# Design review: a nanobody against a plasmid stabilization system protein

The starting design is a 116-residue nanobody (VHH), modelled against the N-terminal strand and a nearby helix of a bacterial plasmid stabilization system protein.

Starting design: QVQLVESGGGLVQPGGRLRLSCAASGFTVNPALMQWYRQSPGTERELVAAIGLGGSNTDYGDSVKGRFTISRDNAKTTVYLEMNSLKPEDTATYYCSAYALTKYYWGRGTQVTVSS

Target: MKIVQILQSRKFDKQYKKLPDDIKKAYQKQLGFLLSDSQHPSLNMKKLQGEDNIWECRINISYRFTFQFENNIIYLRSIGTHSILKFPLILS

Here is the predicted structure of the unmutated complex.
Amino acid sequence: MKIVQILQSRKFDKQYKKLPDDIKKAYQKQLGFLLSDSQHPSLNMKKLQGEDNIWECRINISYRFTFQFENNIIYLRSIGTHSILKFPLILS
Amino acid sequence: QVQLVESGGGLVQPGGRLRLSCAASGFTVNPALMQWYRQSPGTERELVAAIGLGGSNTDYGDSVKGRFTISRDNAKTTVYLEMNSLKPEDTATYYCSAYALTKYYWGRGTQVTVSS
């Protein structure tokens, strides 16, 4: 996965700001893996069903983040607990 | 405080070479993505090259592929751009960029001029 740019939604920014500090640090580590080795097993990266180019990655047992990938650009969409990612279109 | 400082720009003839460096300081974590952008007067800023944290995830703008090489040294928090076979259309201000902690940081730029 070649990545030349990272963009993020306003929703992602709001969700990120509310995260505990240890989760912010864990997310940064996972983003680093995504950008260096998208096959890293700790990412547990999977495509969301029924969505073209939308992916979910694990931060830890409770937290996930989602992104869209197109034209070598990551568009960060949401970050939070499992229930937030289950309904990504509800949180705005 | 975060600082990105570019160096290595200058005047060179067509077909020449330059090596740009960007020294980063003040980051509490290694930036997840480091990039080189360029801009000529009257144009939009253009992505030249990007490199991920591990150093092997690289990509380039179409106009520079095969001529430019990006690399990084995480111990020095420094990114490099090796520029070969330079052309007049490569003339621009070159900016270093780093993405860390959901923010982009920018250097002041270094001028590269390719002219006879």

Numbering runs sequentially along each chain, with no antibody scheme. The binder's Gln35 and Tyr104 hydrogen-bond to the backbone of target Val4 and Ile6, respectively, while its Leu33, Leu47, Ala50 and Asp59 pack along the same N-terminal stretch. Binder Ala32, Leu53 and Leu101 lean on the helix, and binder Asn57 and Tyr99 bridge the two regions.

All structures and binding effects here, however believable, are computed and not measured. Each mutant is made from the working design, meaning the best design so far.

## 1. p.Asn57Trp

The CDR2 mutation p.Asn57Trp is predicted to be harmful. Asn57 hydrogen-bonds to the backbone of target Met1 and Leu35, whereas the mutant cannot be placed reliably on the target. A bulky indole probably cannot reproduce the bonds of a compact amide. The starting design remains the working design.

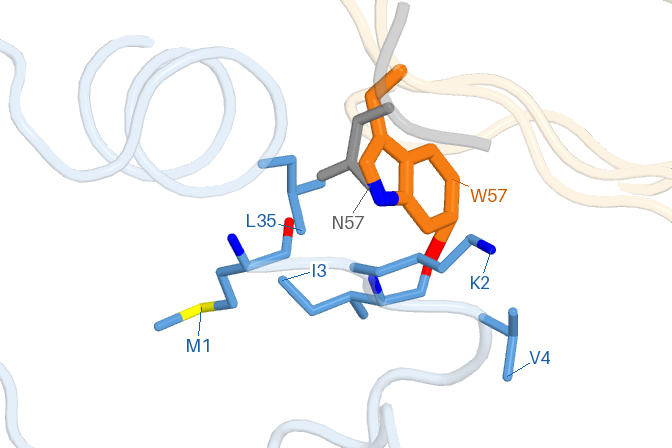
Binder p.Asn57Trp, with the old side chain in gray, the new one in orange, and target Met1, Lys2, Ile3, Val4 and Leu35 in blue. These views use one predicted model apiece and draw its polar contacts as dashes; only those that persist from model to model count as bonds in the text.

## 2. p.Tyr99Phe

With p.Tyr99Phe in CDR3, predicted affinity decreases, so tyrosine stays. Tyr99 rests against target Ile6 and Leu31 and hydrogen-bonds to target Gln8. Phenylalanine lacks only the hydroxyl, yet the mutant has no dependable binding pose, which suggests that this group helps locate the loop.

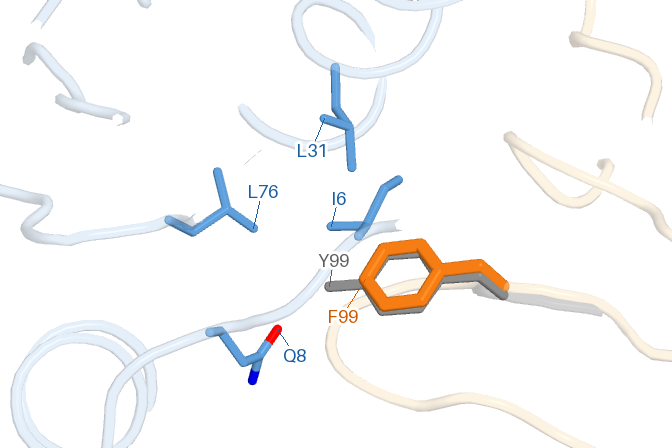
Binder p.Tyr99Phe beside target Ile6, Gln8, Leu31 and Leu76.

## 3. p.Ala32Val

The CDR1 mutant p.Ala32Val outperforms the working design in silico and replaces it. Alanine meets only target Leu31, while valine also reaches Gly32 and Leu35 on that helix. Glycine leaves room on a helix surface, and a small branched side chain plausibly fills that space beside the leucines.

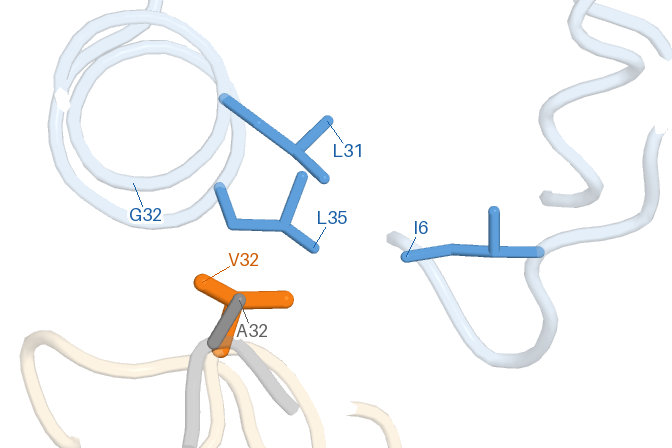
Binder p.Ala32Val with target Ile6, Leu31, Gly32 and Leu35.

## 4. p.Tyr99His

The p.Tyr99His mutant is predicted to bind far worse and is dropped. In the working design, Tyr99 now packs against target Ile6 and Gln8, still hydrogen-bonding to the latter. Histidine yields no trustworthy complex. Its ring can form hydrogen bonds but may be too short to reach where the tyrosine hydroxyl does.

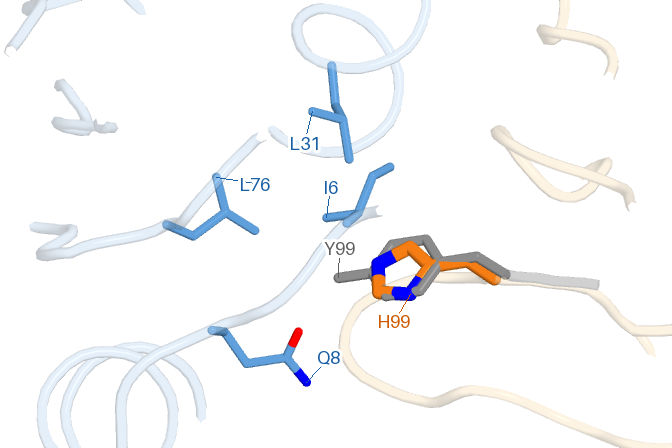
Binder p.Tyr99His among target Ile6, Gln8, Leu31 and Leu76.

## 5. p.Tyr99Phe

Repeated with binder Val32 present, p.Tyr99Phe underperforms badly in silico and is discarded. The hydroxyl that bonds to target Gln8 is gone, and the binder's placement is again uncertain. The added helix packing apparently cannot make up for that loss.

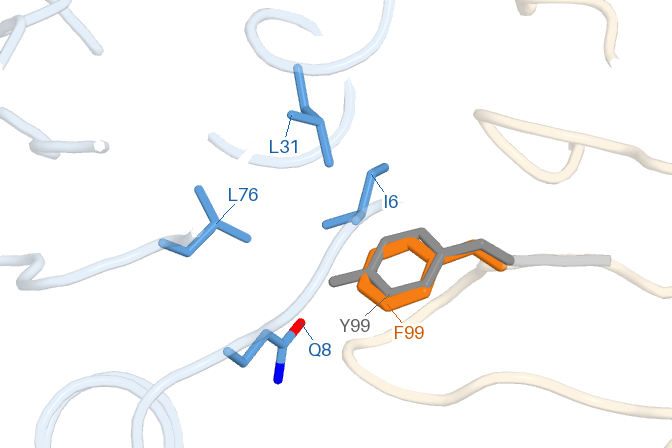
Binder p.Tyr99Phe near target Ile6, Gln8, Leu31 and Leu76.

## 6. p.Leu101Ala

In CDR3, p.Leu101Ala is predicted to be harmless but brings no gain, so leucine remains. Leu101 lies against target Gln28, which alanine only grazes, and binder Tyr99 also loses its packing on target Gln8. Leucine's contact with a polar side chain seems to contribute little.

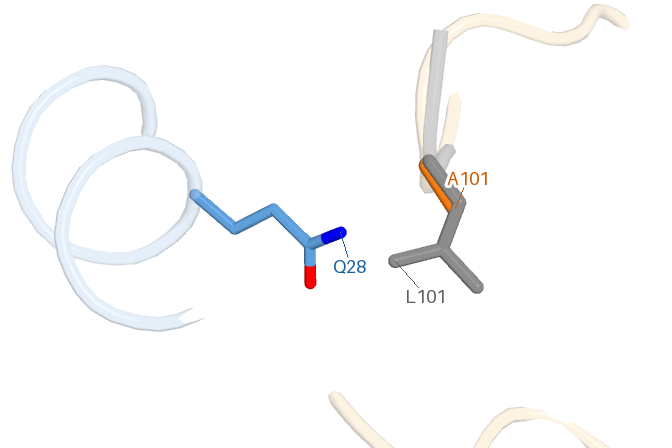
Binder p.Leu101Ala next to target Gln28.

## 7. p.Asp59Ile

Predicted affinity increases with p.Asp59Ile in CDR2, and the mutation joins Val32 in the working design. Aspartate packs against target Lys2 and Val4 and hydrogen-bonds to target Asn72. Isoleucine gives up that bond but packs against all of these and target Ile3. Binder Leu33 also gains contact with target Ile3, while binder Ala50 loses target Val4. Nonpolar coverage of this loop appears to be worth more than the polar bond.

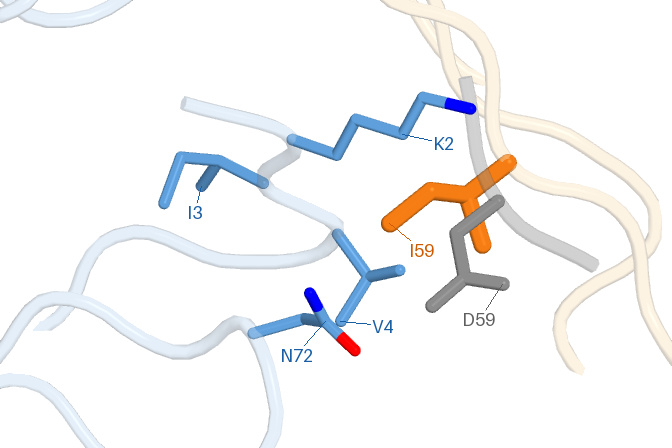
Binder p.Asp59Ile with target Lys2, Ile3, Val4 and Asn72.

## 8. p.Gly54Asn

The CDR2 mutation p.Gly54Asn leaves predicted affinity about level and is not adopted. Glycine scarcely reaches target Ser36, whereas asparagine settles against it. Touching this small polar residue at the helix end probably buries too little surface to matter.

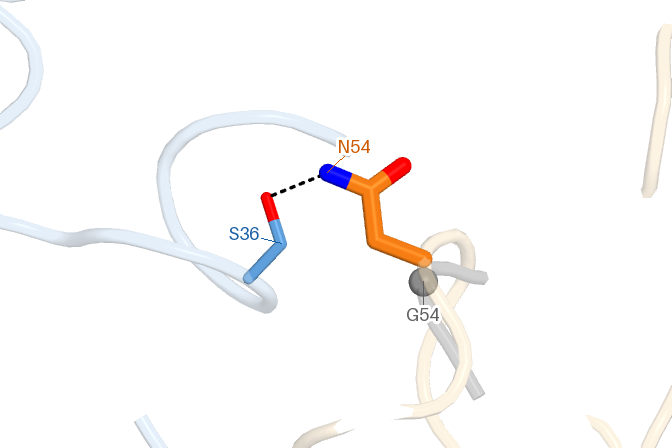
Binder p.Gly54Asn beside target Ser36.

## 9. p.Asn57Leu

The mutation p.Asn57Leu is expected to hurt binding greatly, and asparagine is retained. Its hydrogen bond to the backbone of target Leu35 gives way to packing on target Lys2 and Leu35, and binder Leu33 loses contact with target Ile3 and Gln5. Since leucine is close to asparagine in size, this result and the tryptophan mutant together point to a need for the amide.

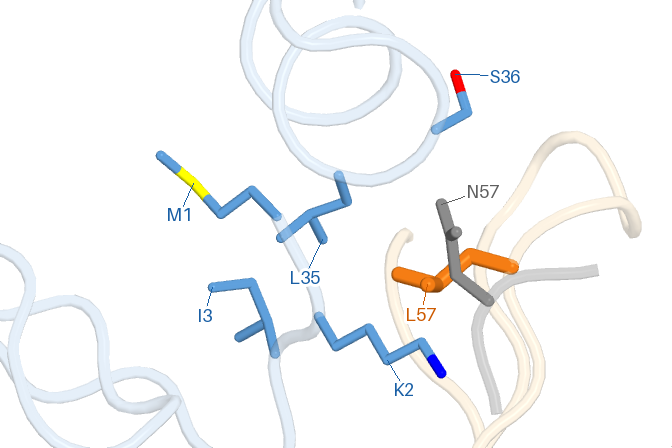
Binder p.Asn57Leu among target Met1, Lys2, Ile3, Leu35 and Ser36.

## 10. p.Tyr99Asn

Predicted affinity decreases sharply with p.Tyr99Asn, which is set aside. No credible pose emerges to replace the one in which tyrosine engages target Ile6 and Gln8. Asparagine is polar, but it likely lacks both the reach and the flat packing surface needed here.

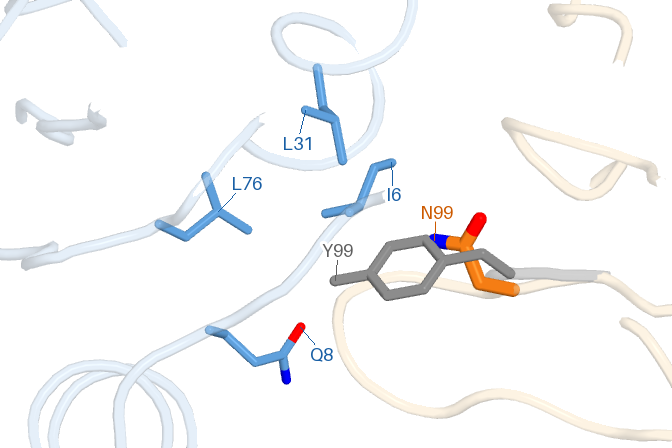
Binder p.Tyr99Asn laid onto the earlier design's pose, with target Ile6, Gln8, Leu31 and Leu76.

## 11. p.Tyr99Gly

The p.Tyr99Gly mutant underperforms by a wide margin in silico and goes no further. Glycine offers no side chain to target Ile6 or Gln8, and the complex cannot be modelled with confidence. An empty space and a more flexible CDR3 could both contribute.

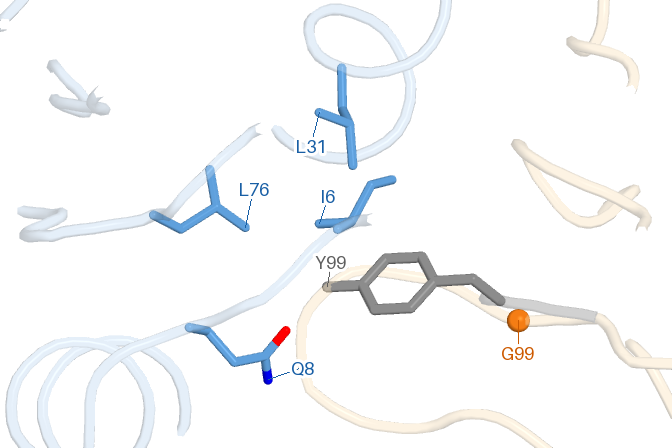
Binder p.Tyr99Gly overlaid on the earlier design's pose, with target Ile6, Gln8, Leu31 and Leu76.

## 12. p.Gln35Met

The CDR1 mutant p.Gln35Met is predicted to bind about as well as the working design, which stays unchanged. Glutamine hydrogen-bonds to the backbone of target Val4, while methionine merely brushes that residue, and binder Leu33 loses contact with target Gln5. These losses do not explain the even outcome, though they suggest that this backbone bond is dispensable.

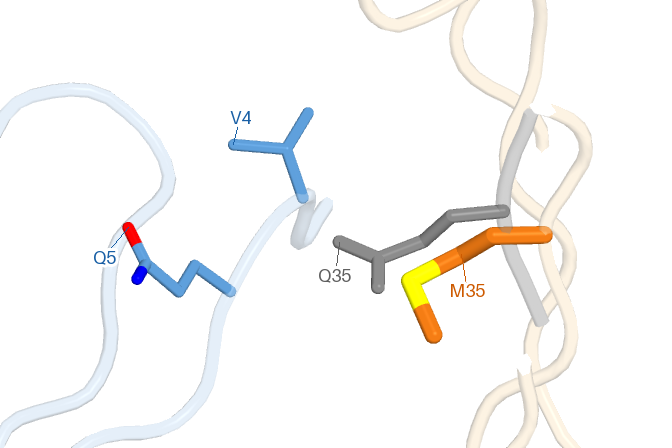
Binder p.Gln35Met alongside target Val4 and Gln5.

## 13. p.Thr102Ala

In CDR3, p.Thr102Ala is predicted to be helpful and is carried forward with Val32 and Ile59. Like threonine, alanine bonds through its backbone to target Gln8 and packs against target Tyr16.

The gains lie elsewhere. The backbone of binder Asn30 now hydrogen-bonds to target Gln28, binder Val32 packs against that same glutamine, and binder Tyr99 adds a hydrogen bond to target Tyr27. The smaller side chain may let CDR1 and CDR3 settle closer to the helix.

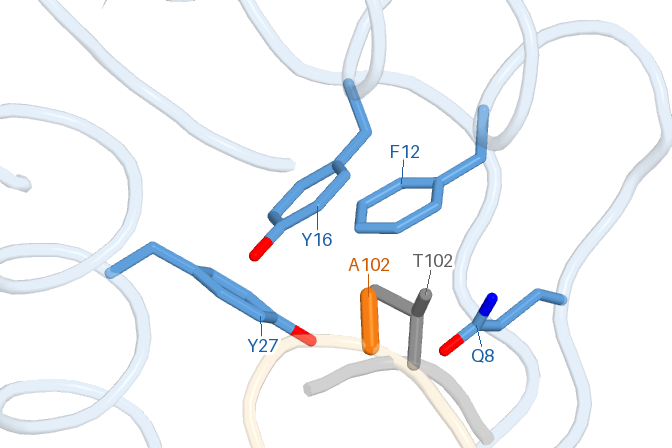
Binder p.Thr102Ala with target Gln8, Phe12, Tyr16 and Tyr27.

## 14. p.Gly54Asn

On the updated working design, p.Gly54Asn is expected neither to help nor to hurt, and glycine stays. Neither residue holds a lasting contact with the target now, consistent with a position at the fringe of the interface.

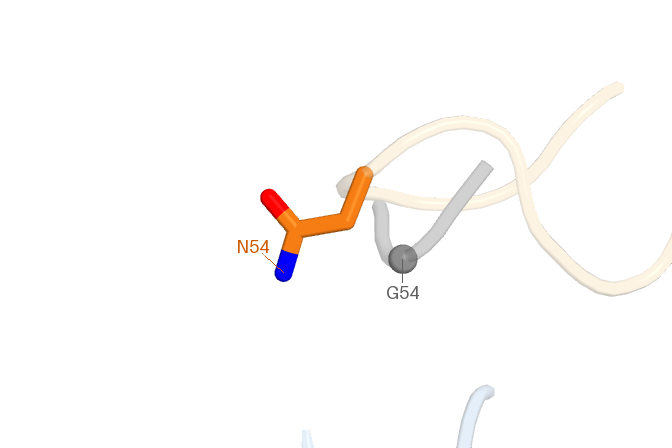
Binder p.Gly54Asn, with no target residue close enough to draw.

## 15. p.Leu33Ile

The CDR1 mutant p.Leu33Ile is predicted to bind worse and is not kept. Leucine packs against target Ile3 and Ile6; isoleucine keeps Ile6 but trades Ile3 for target Leu35. The side chains are equal in size, so shape is the likely cause, with branching near the backbone drawing the contact away from the N-terminal loop.

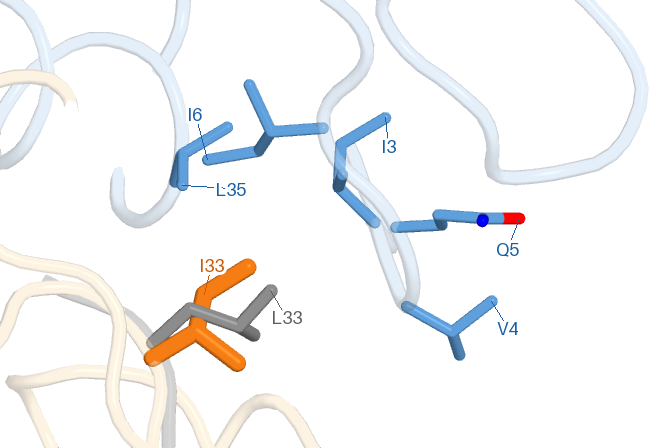
Binder p.Leu33Ile beside target Ile3, Val4, Gln5, Ile6 and Leu35.

## 16. p.Ser56Arg

Predicted affinity hardly moves with p.Ser56Arg in CDR2, so serine is retained. Neither side chain engages the target consistently, and the added positive charge presumably stays in solvent.

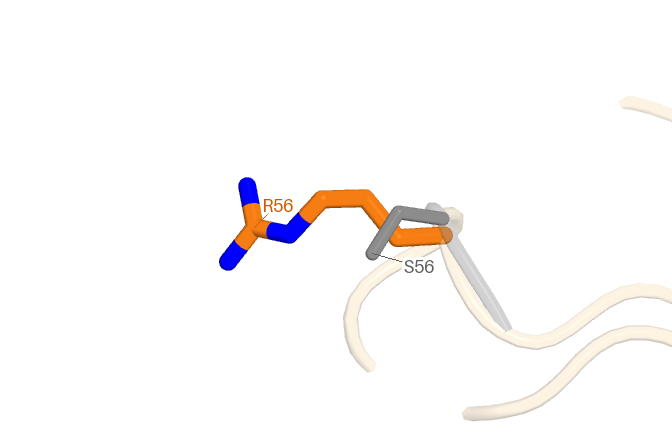
Binder p.Ser56Arg, with no target residue near enough to be shown.

## 17. p.Tyr99Glu

The mutation p.Tyr99Glu is predicted to be very harmful and is rejected. Tyr99 by now packs against target Ile6, Gln8 and Leu31 and hydrogen-bonds to target Gln8 and Tyr27. The mutant finds no reliable pose, perhaps because glutamate removes the ring and brings a charge into a partly nonpolar site.

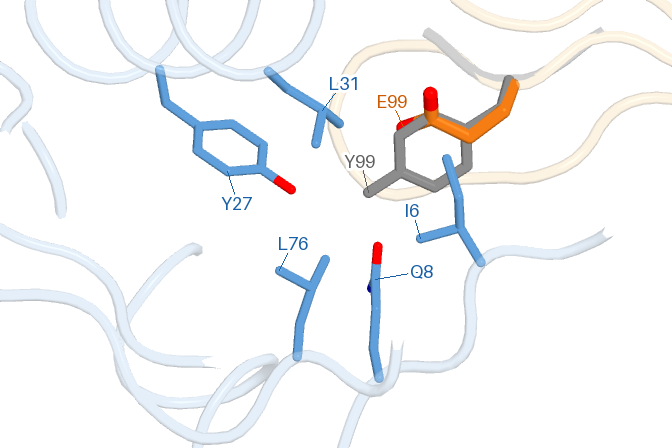
Binder p.Tyr99Glu placed on the earlier design's pose, with target Ile6, Gln8, Tyr27, Leu31 and Leu76.

## 18. p.Tyr99Phe

With binder Val32, Ile59 and Ala102 in place, p.Tyr99Phe underperforms the working design in silico and is not adopted. This time the mutant keeps a pose, with its ring against target Ile6 and Gln8. It loses the hydrogen bonds to target Gln8 and Tyr27 and the contact with target Leu31, and binder Asn57 no longer packs against target Lys2. The surrounding interface seems able to hold the binder in place, but not to replace the hydroxyl.

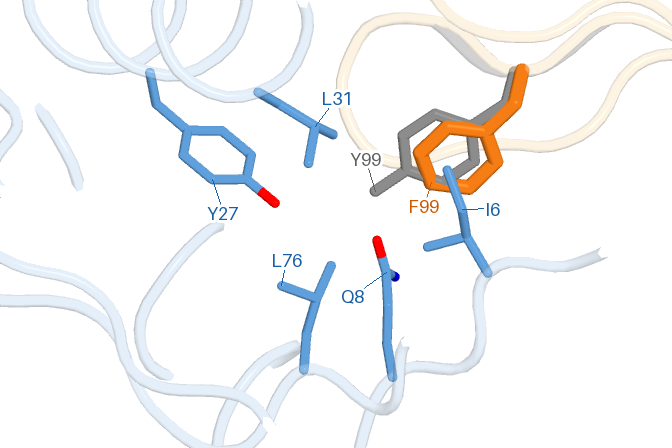
Binder p.Tyr99Phe among target Ile6, Gln8, Tyr27, Leu31 and Leu76.

## The resulting design

The best design overall is mutant 13, which combines p.Ala32Val, p.Asp59Ile and p.Thr102Ala. It is predicted to bind far better than the starting design, and its interface is modelled with confidence.

Final design: QVQLVESGGGLVQPGGRLRLSCAASGFTVNPVLMQWYRQSPGTERELVAAIGLGGSNTIYGDSVKGRFTISRDNAKTTVYLEMNSLKPEDTATYYCSAYALAKYYWGRGTQVTVSS

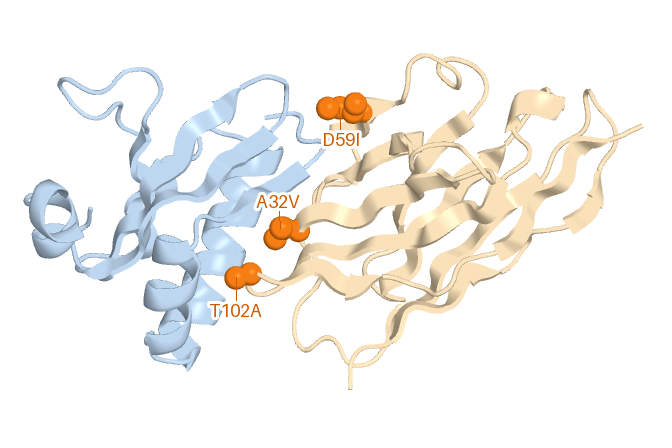
The whole final complex, with the target in pale blue, the binder in pale orange and the side chains that differ from the start as orange spheres.

## What this target wants from a binder

The predictions favor a binder that holds the target's N-terminal stretch and the neighboring helix together. Binder Tyr99 is central, with its ring against target Ile6 and Leu31 and its hydroxyl bonded to target Gln8 and Tyr27. Binder position 57 favors asparagine, whose amide meets the target backbone, and position 33 favors leucine over isoleucine. Binder Tyr104 and Leu47 also contact the N-terminal stretch, but no mutant tests them.

Around these, the predictions favor nonpolar side chains of suitable size: valine at binder position 32 against the helix, isoleucine at 59 over the N-terminal loop, and a small alanine at 102 beside target Tyr16. The mutations tried at binder positions 35, 54, 56 and 101 make little predicted difference.

The changes to avoid, on computed evidence, are replacing binder Tyr99, even with phenylalanine, putting a hydrophobic side chain at position 57, and moving the branch point toward the backbone at position 33.